# Mutating a nanobody against an SCP2 domain-containing protein

The target, an SCP2 domain-containing protein from Chloroflexota (possibly one domain of it): MAVFKDSQQFYDTVGELMQRAKTDPAIGPKIAKSGVIIQFKYTDPEAMTTVNAKAKPTQPGAFVDVVNGPTDLKPDIQMTMQADVAHQFWQGKLNLVEALAKKKIILKGNQLKVLGLLPAVEPLYKKYPELLKEKGMENLISN

The starting binder, a nanobody (VHH): DVQLQASGGGSVQAGGSLRLSCVASQNIVGTALFGWYRQVPGSQRERVALIFLDDTEYAGSVEGRFTISRDNAKNSIYLQMNNLKPEDSAVYYCRAFRIRSYWGQGTQVTVSS

Predicted starting complex, target first:
């Protein structure tokens, strides 16, 4: 059974985590140094988040721009996964190397540039469950 | 938990070479992201080199002089440092990342003029 009821719920949780990260001084500058556009395409439900570290940020207080939803931006790196896989990842329950090998995540582009960002986003593993609790969605935290 | 043991530091004259080693307590070299970092007193740790499987990336200040490599059979990651300069003097740390980060203890590299 899918974790998320619809795309809006996904954007309100995983999508919101990304929006919070863009202005976080502990995380945002490290993502900005990547210098690439990374697009996450999700299924079940359908969703899309695009992180633009290639251009100067235009959003208030942002170190990188984050767009939830469709965009004309052409990504340097595209990652495709079921929404449930992203949910497990942000809870710190997914080994990305195994997910790529088992094709739970399909990555197009320079994988070392994405993998090199993993240490920078590690603080989000704690912030994601906290965000779910803030939104009254702590029932999603288990499995 | 994964434990990382870094070694191979020492003193060398400018232009010399050193090889750092990082041994993991578990067989994770083929399934983790590894990096070498360095730190001088009063500064943040800076990433020097990164390896995942056969893909590598280097800081610009060391590219062409340093080589990161792995040996899965020995659960080890290496940093070959050639043409060393005084500005390379630092404590060097290895880091492994699977789901979370693991750090080795530092090994001192001192390069004299």
């Amino acid at each position: 059974m899918a974790v998320f009821k619809d795309s809006q719920q996904f954007y309100d949780t995983v999508g919101e985590l990304m929006q919070r990260a863009k202005t976080d001084p502990a995380i945002g500058p490290k993502i900005a140094k990547s210098g690439v556009i990374i697009q996450f395409k999700y299924t079940d439900p359908e969703a899309m988040t695009t992180v633009n570290a290639k251009a100067k940020p235009t959003q208030p207080g942002a170190f990188v721009d984050v767009v939830n939803g469709p965009t004309d931006l052409k990504p340097d790196i595209q990652m495709t996964m079921q929404a449930d896989v992203a949910h497990q990842f942000w809870q710190g329950k997914l080994n990305l190397v195994e997910a790529l090998a088992k094709k739970k995540i399909i990555l197009k582009g320079n994988q070392l540039k994405v993998l090199g960002l993993l240490p920078a986003v590690e603080p989000l593993y704690k912030k994601y469950p906290e965000l779910l609790k803030e939104k009254g969605m702590e029932n999603l935290i288990s499995n | 938990d994964v434990q990382l043991q870094a070694s191979g530091g020492g003193s060398v004259q400018a232009g010399g070479s050193l090889r750092l080693s990082c041994v993991a307590s578990q067989n994770i070299v083929g399934t983790a992201l590894f990096g070498w970092y360095r730190q001088v007193p009063g500064s943040q740790r800076e990433r020097v080199a990164l390896i995942f499987l056969d893909d590598t990336e280097y800081a610009g200040s060391v590219e062409g002089r340093f080589t990161i490599s792995r040996d899965n059979a020995k659960n080890s990651i290496y940093l070959q440092m050639n043409n060393l300069k005084p500005e390379d003097s630092a404590v060097y740390y290895c880091r492994a990342f699977r789901i979370r980060s693991y750090w080795g203890q530092g090994t001192q590299v001192t390069v004299s003029s």

The site was mostly helical, with hydrophobic target residues V97, L112, L115, L118 and P119, an acidic E122, and a loop from G92 to N95. Numbering is sequential along each chain and follows no antibody scheme. All structures and changes in binding described here were computed; none was measured.

At the start, binder L33 in CDR1 lay against target L115, and framework R47 hydrogen-bonded to the target's G116 backbone. In CDR2, L50, F52 and D55 together covered target V97, Q111, L112 and L115. In CDR3, R95, F97 and S101 met the target around P119 and E122, while I99 reached its loop. Each trial altered the template, meaning the best design so far, and combined mutations, so individual effects could only be inferred.

Trial 1. L50T+F52M gave a large predicted loss. Binder L50 had rested against target L112, and F52 against target V97, Q111 and L115, but the variant could not be placed reliably. A small polar threonine and a flexible methionine probably covered this largely hydrophobic patch less well. The starting design remained the template.

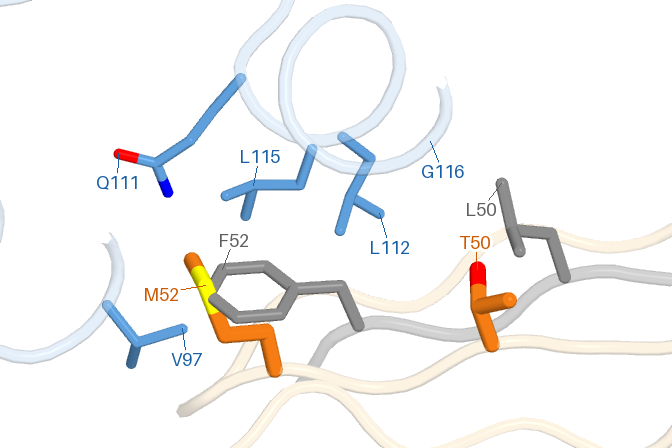
Binder mutations L50T+F52M, with old side chains in gray, new ones in orange, and target V97, Q111, L112 and L115 in blue. Only one of the repeated predictions is pictured each time, with dashes for its possible hydrogen bonds; the description keeps to bonds found in a majority of the models.

Trial 2. F52H+L53R was favored by the calculation. Histidine kept a flat ring against target V97 and L115, while binder position 53 had no lasting contact before or after. Binder residues 52 and 55 both let go of target Q111, but binder R95 gained a salt bridge to target E122, which may have compensated. This variant became the template.

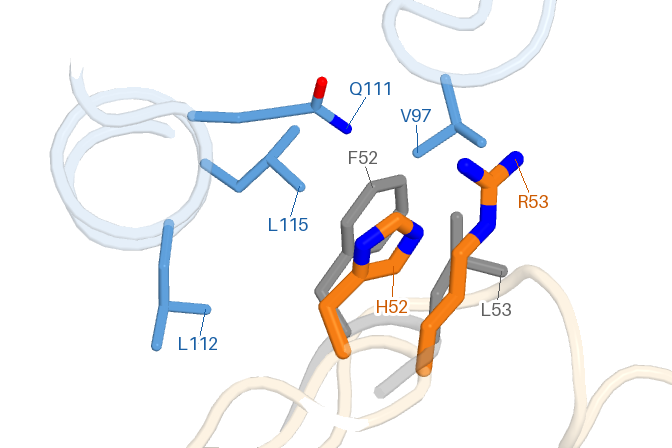
Binder mutations F52H+L53R with target V97, Q111, L112 and L115.

Trial 3. T31E+D55G+R95N was predicted to be strongly deleterious. Binder N95 lacked arginine's salt bridge to target E122 and only grazed P119. Binder G55 scarcely reached target L112, which also lost its contact with binder L50; position 31 stayed marginal against target V97. The shorter side chains at 55 and 95 plausibly loosened two parts of the interface at once.

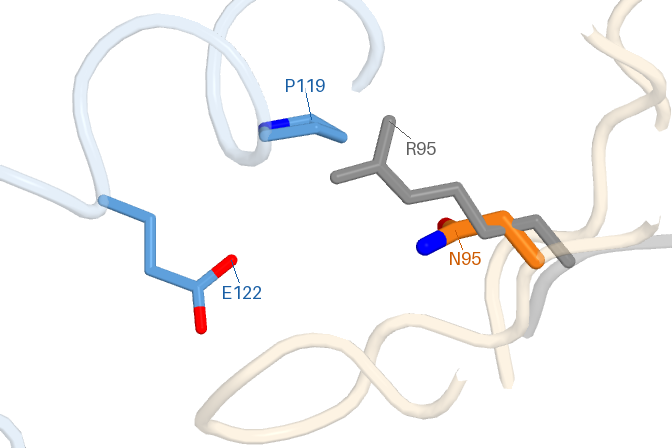
Binder mutation R95N with target P119 and E122.

Trial 4. R95G+S101K was disfavored by the calculation. Glycine gave up the arginine's contacts with target P119 and E122. Binder K101 engaged both, with its own salt bridge to E122, and binder T31 and H52 gained hydrogen bonds. These additions apparently did not make up for removing the side chain at 95, or lysine carried a cost of its own.

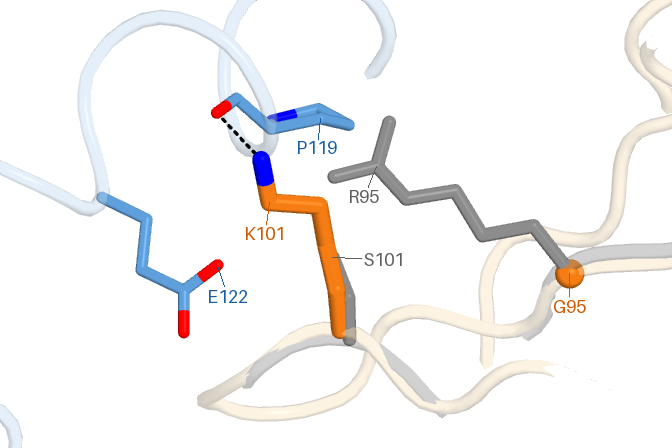
Binder mutations R95G+S101K with target P119 and E122.

Trial 5. L50D+R53W+I99N brought a large predicted loss, and no dependable model of the complex emerged. Binder L50 had covered target L112, I99 had nestled against target G92, L94 and N95, and R53 had no regular partner. Replacing two hydrophobic contact residues with polar ones was a likely cause, since polar groups are costly to remove from water.

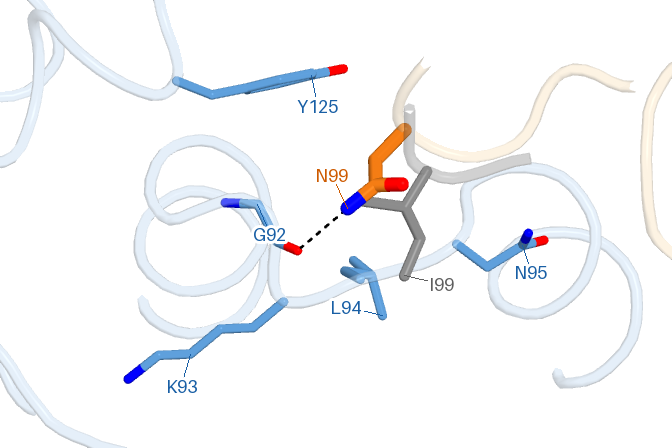
Binder mutation I99N with target G92, K93, L94, N95 and Y125.

Trial 6. L50G+I51F+H52R was strongly disfavored by the calculation, which left the binder's position uncertain. Glycine removed the side chain that had met target L112, and arginine put a long, charged group where histidine had met target V97 and L115. Either could have hurt. Binder I51 had made no consistent target contact.

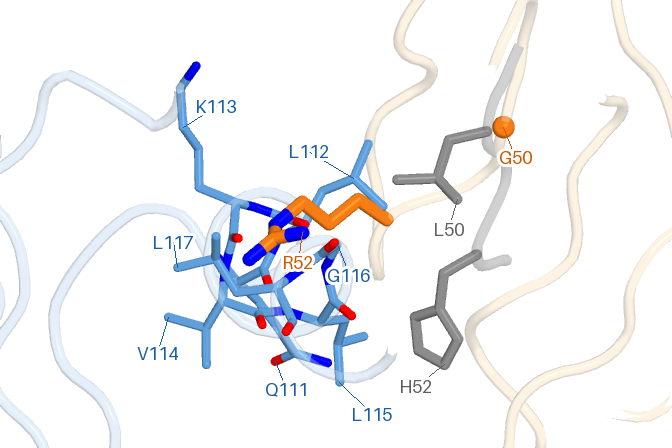
Binder mutations L50G+H52R, overlaid on the earlier design's pose, with target Q111, L112, L115 and G116.

Trial 7. For R53Y+S101T, the predicted loss was large, with no trustworthy placement on the target. Binder S101 had hydrogen-bonded to target E122 through both backbone and side chain, whereas R53 had no stable contact. Threonine keeps serine's hydroxyl, so the old contacts did not readily explain a loss this size.

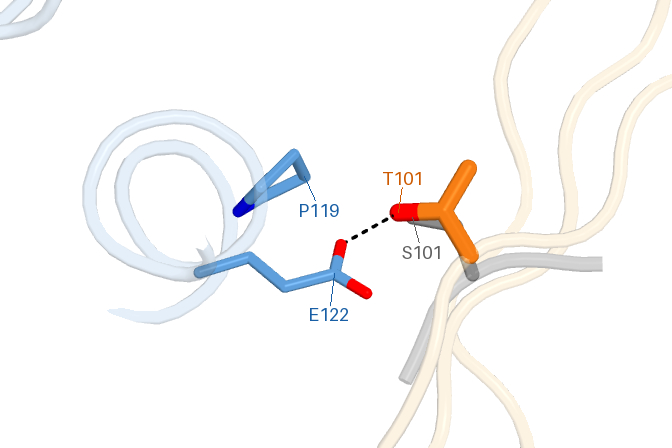
Binder mutation S101T with target P119 and E122.

Trial 8. V29F+I51L+F97I was predicted to be beneficial. Binder I97 kept hydrophobic contact with target L118 and P119 but left E122; binder L51 brushed target L112, and F29 had no steady partner. Binder T31 gained a backbone hydrogen bond to target N95 and contact with E98, while binder E57 replaced D55 against target L112. These shifts may have outweighed losing binder R95's salt bridge and I99's backbone hydrogen bond to target Y125. All three mutations entered the template.

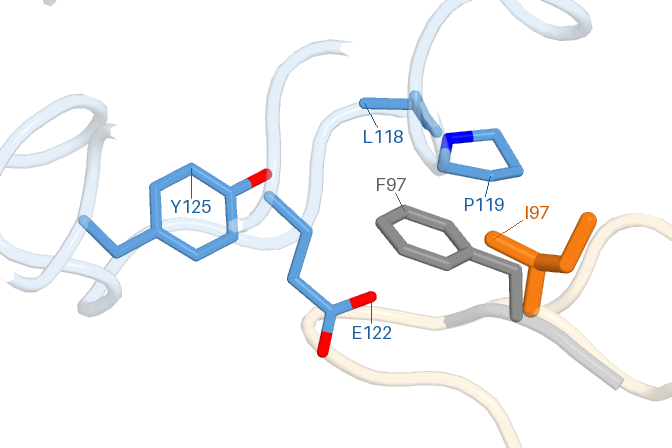
Binder mutation F97I with target L118, P119, E122 and Y125.

Trial 9. L33E+R95N produced a large predicted loss, and the complex could not be modelled with confidence. Binder L33 had leaned on target L115, and R95 on target P119. A carboxylate facing leucine was probably unfavorable, and asparagine may have been a poor substitute for arginine's long chain.

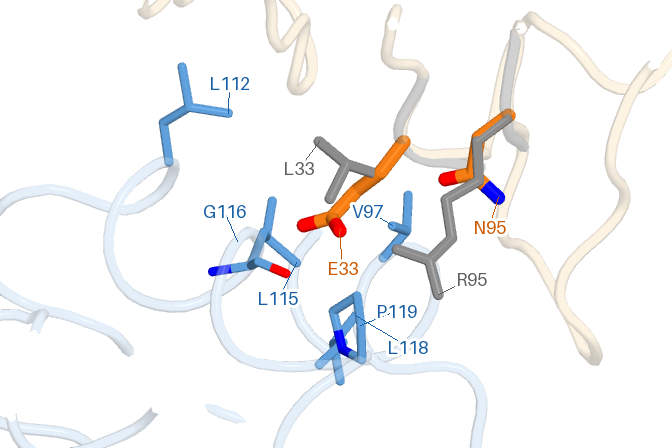
Binder mutations L33E+R95N, overlaid on the earlier design's pose, with target V97, L115, L118 and P119.

Trial 10. A32V+H52R was predicted to be highly deleterious. Binder A32 had only skimmed target V97, while H52 had sat against V97 and L115; the new arrangement was unresolved. As in trial 6, arginine may have suited that hydrophobic surface less well than a compact ring, though valine could also have crowded its neighbors.

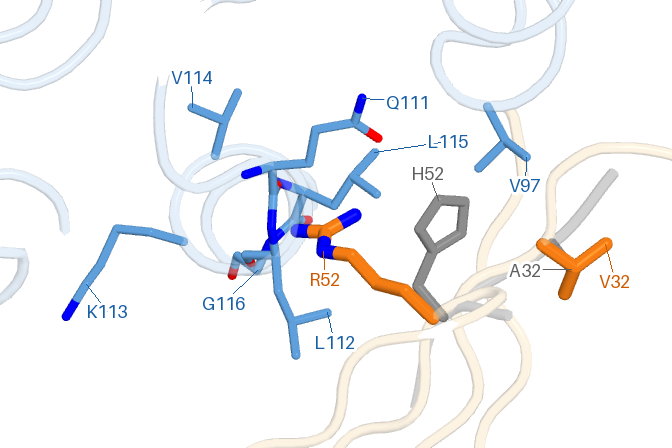
Binder mutations A32V+H52R, overlaid on the earlier design's pose, with target V97, Q111, L112 and L115.

Trial 11. T31W+I97Q was heavily disfavored by the calculation, with no reliable binding geometry. Binder T31 had engaged target N95 and E98, and I97 had covered target L118 and P119. Glutamine's polar amide seemed a poor match for the latter pair, and tryptophan's bulk may have added a penalty.

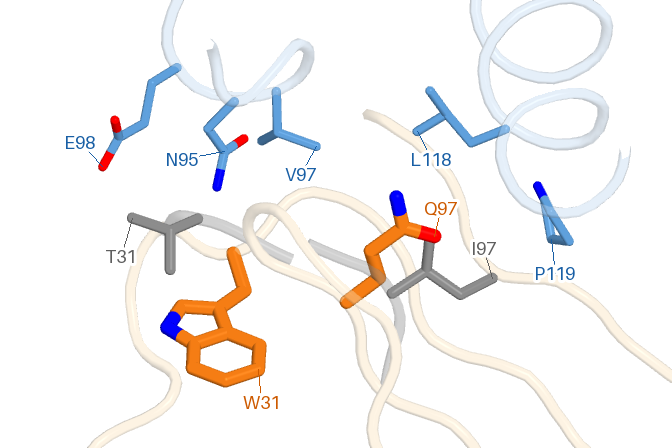
Binder mutations T31W+I97Q, overlaid on the earlier design's pose, with target N95, E98, L118 and P119.

Trial 12. L33Y+R95D led to a large predicted loss and an ill-defined complex. Tyrosine may have been too big for the space where binder L33 had met target L115. Aspartate replaced the arginine beside target P119 with a short, negative side chain that target E122 might have repelled.

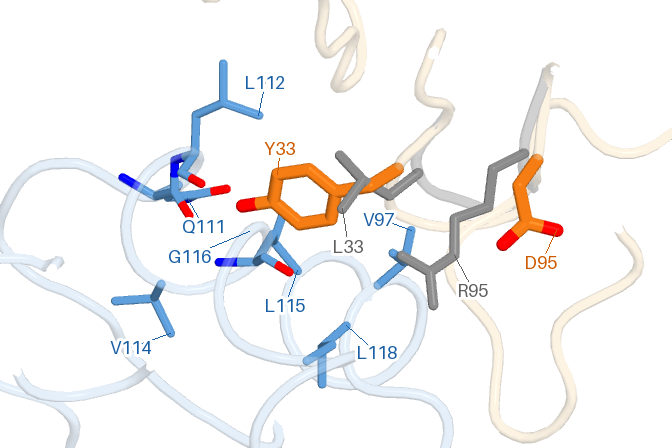
Binder mutations L33Y+R95D, overlaid on the earlier design's pose, with target V97, L112, L115 and L118.

Trial 13. F34W+R95M gave a predicted gain. Binder position 34 had no persistent target contact in either form, and M95 touched target P119 more lightly than arginine had. The benefit may have been indirect: binder R100 now lay against target E122 and Y125 and hydrogen-bonded to the G92 backbone. Both mutations were carried into the template, so a positive charge at 95 was dispensable here.

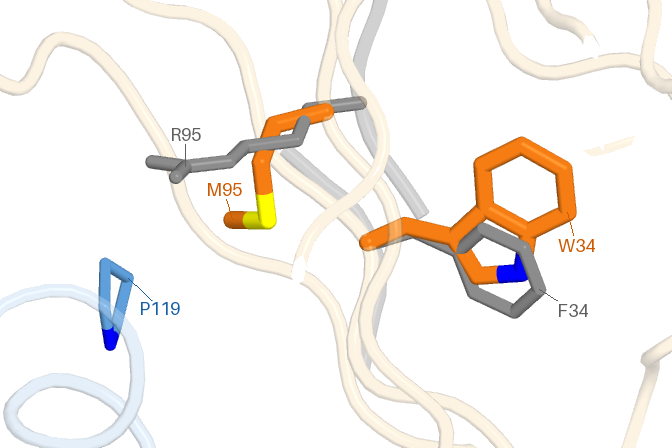
Binder mutations F34W+R95M with target P119.

Trial 14. With L50D+R98F came a large predicted loss, and the variant found no convincing position. Binder R98 had only brushed target N95 and L96, whereas L50 had pressed against target L112. A charge beside that leucine was the likelier problem, consistent with trial 5.

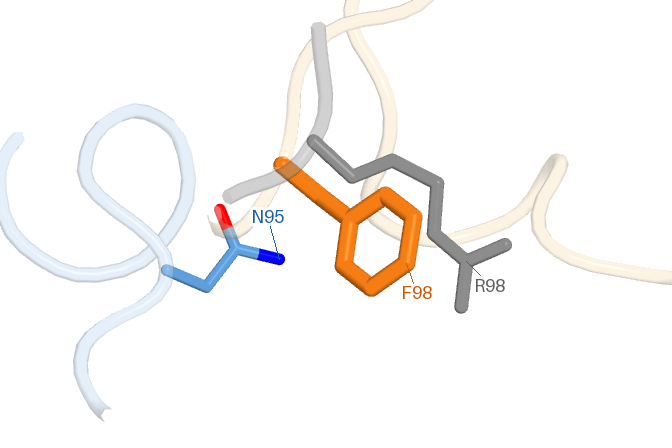
Binder mutation R98F with target N95.

Trial 15. R100Y+S101H was predicted to be strongly deleterious. Binder Y100 still met target E122 and Y125 but lost the hydrogen bond to G92. Binder H101 kept the hydrogen bonds to target E122 and lay against it and P119. With so much retained, the contacts explained little, although removing a positive charge beside E122 may have mattered.

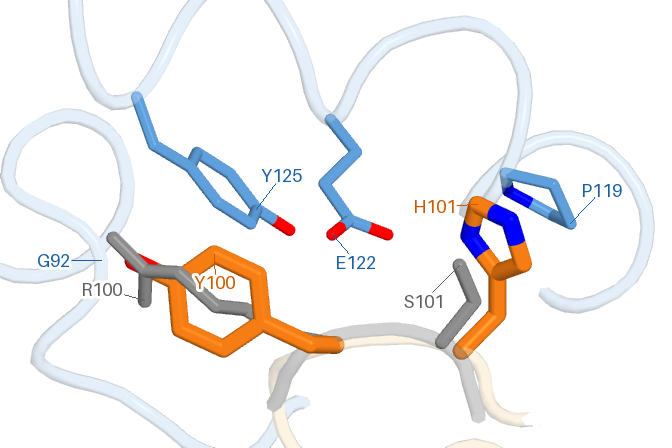
Binder mutations R100Y+S101H with target G92, P119, E122 and Y125.

Trial 16. T31Y+L33A was favored by the calculation and became the template. Binder Y31 kept the backbone hydrogen bond to target N95 and extended across E98, A101 and K102, while binder A33 only grazed target V97 and L115. Binder I97 reached target L115, the backbones of binder R98 and target L96 hydrogen-bonded, and binder I99 regained its bond to target Y125. Binder H52 lost target V97, and R100 its bond to target G92. Tyrosine's broader coverage, perhaps helped by the room alanine freed, plausibly outweighed those losses.

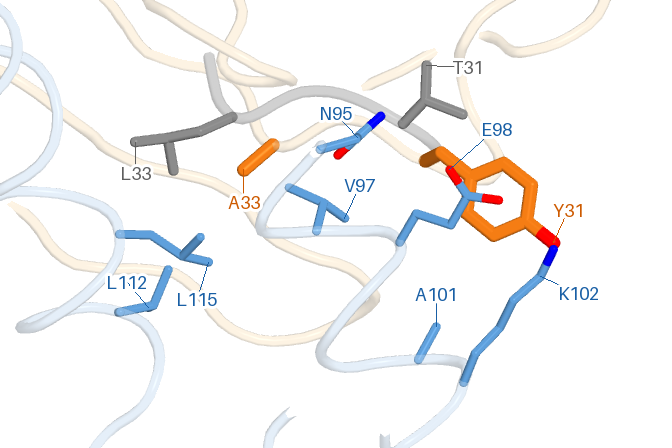
Binder mutations T31Y+L33A with target N95, V97, E98, A101, K102 and L115.

The best design overall carried V29F+T31Y+L33A+F34W+I51L+F52H+L53R+R95M+F97I. It showed a large predicted gain over the start and a confidently modelled interface.

Its sequence: DVQLQASGGGSVQAGGSLRLSCVASQNIFGYAAWGWYRQVPGSQRERVALLHRDDTEYAGSVEGRFTISRDNAKNSIYLQMNNLKPEDSAVYYCMAIRIRSYWGQGTQVTVSS

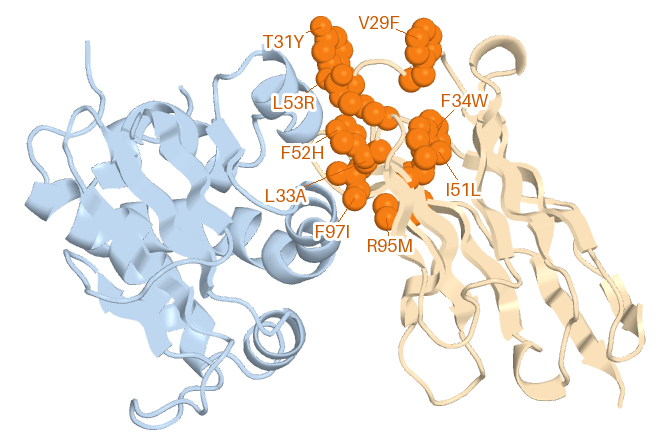
The whole final complex, with the target in pale blue, the binder in pale orange, and side chains that differ from the start as orange spheres.

Against this target, the predictions favored an interface carried largely by CDR3. Hydrophobic I97 covered target L115 and L118, I99 fitted against the target loop, and the R98 backbone bonded to target L96. Long, basic R100 and small, hydrogen-bonding S101 engaged target E122. Outside CDR3, they favored tyrosine at 31 across target E98, A101 and K102, and a compact ring at 52, where histidine met target L115 and hydrogen-bonded to Q111. Binder R47, D55 and W103 added support at target G116, L112 and P119, respectively.

The calculation accepted leucine or alanine at binder position 33, and long arginine or methionine at 95. It disfavored every variant that replaced L50, although that leucine was not among the final design's main contacts. With the caution that no mutation was tried alone, the predictions argued for keeping binder L50 and S101 and avoiding polar amides at 97 and 99, arginine at 52, glutamate or tyrosine at 33, and short residues at 95.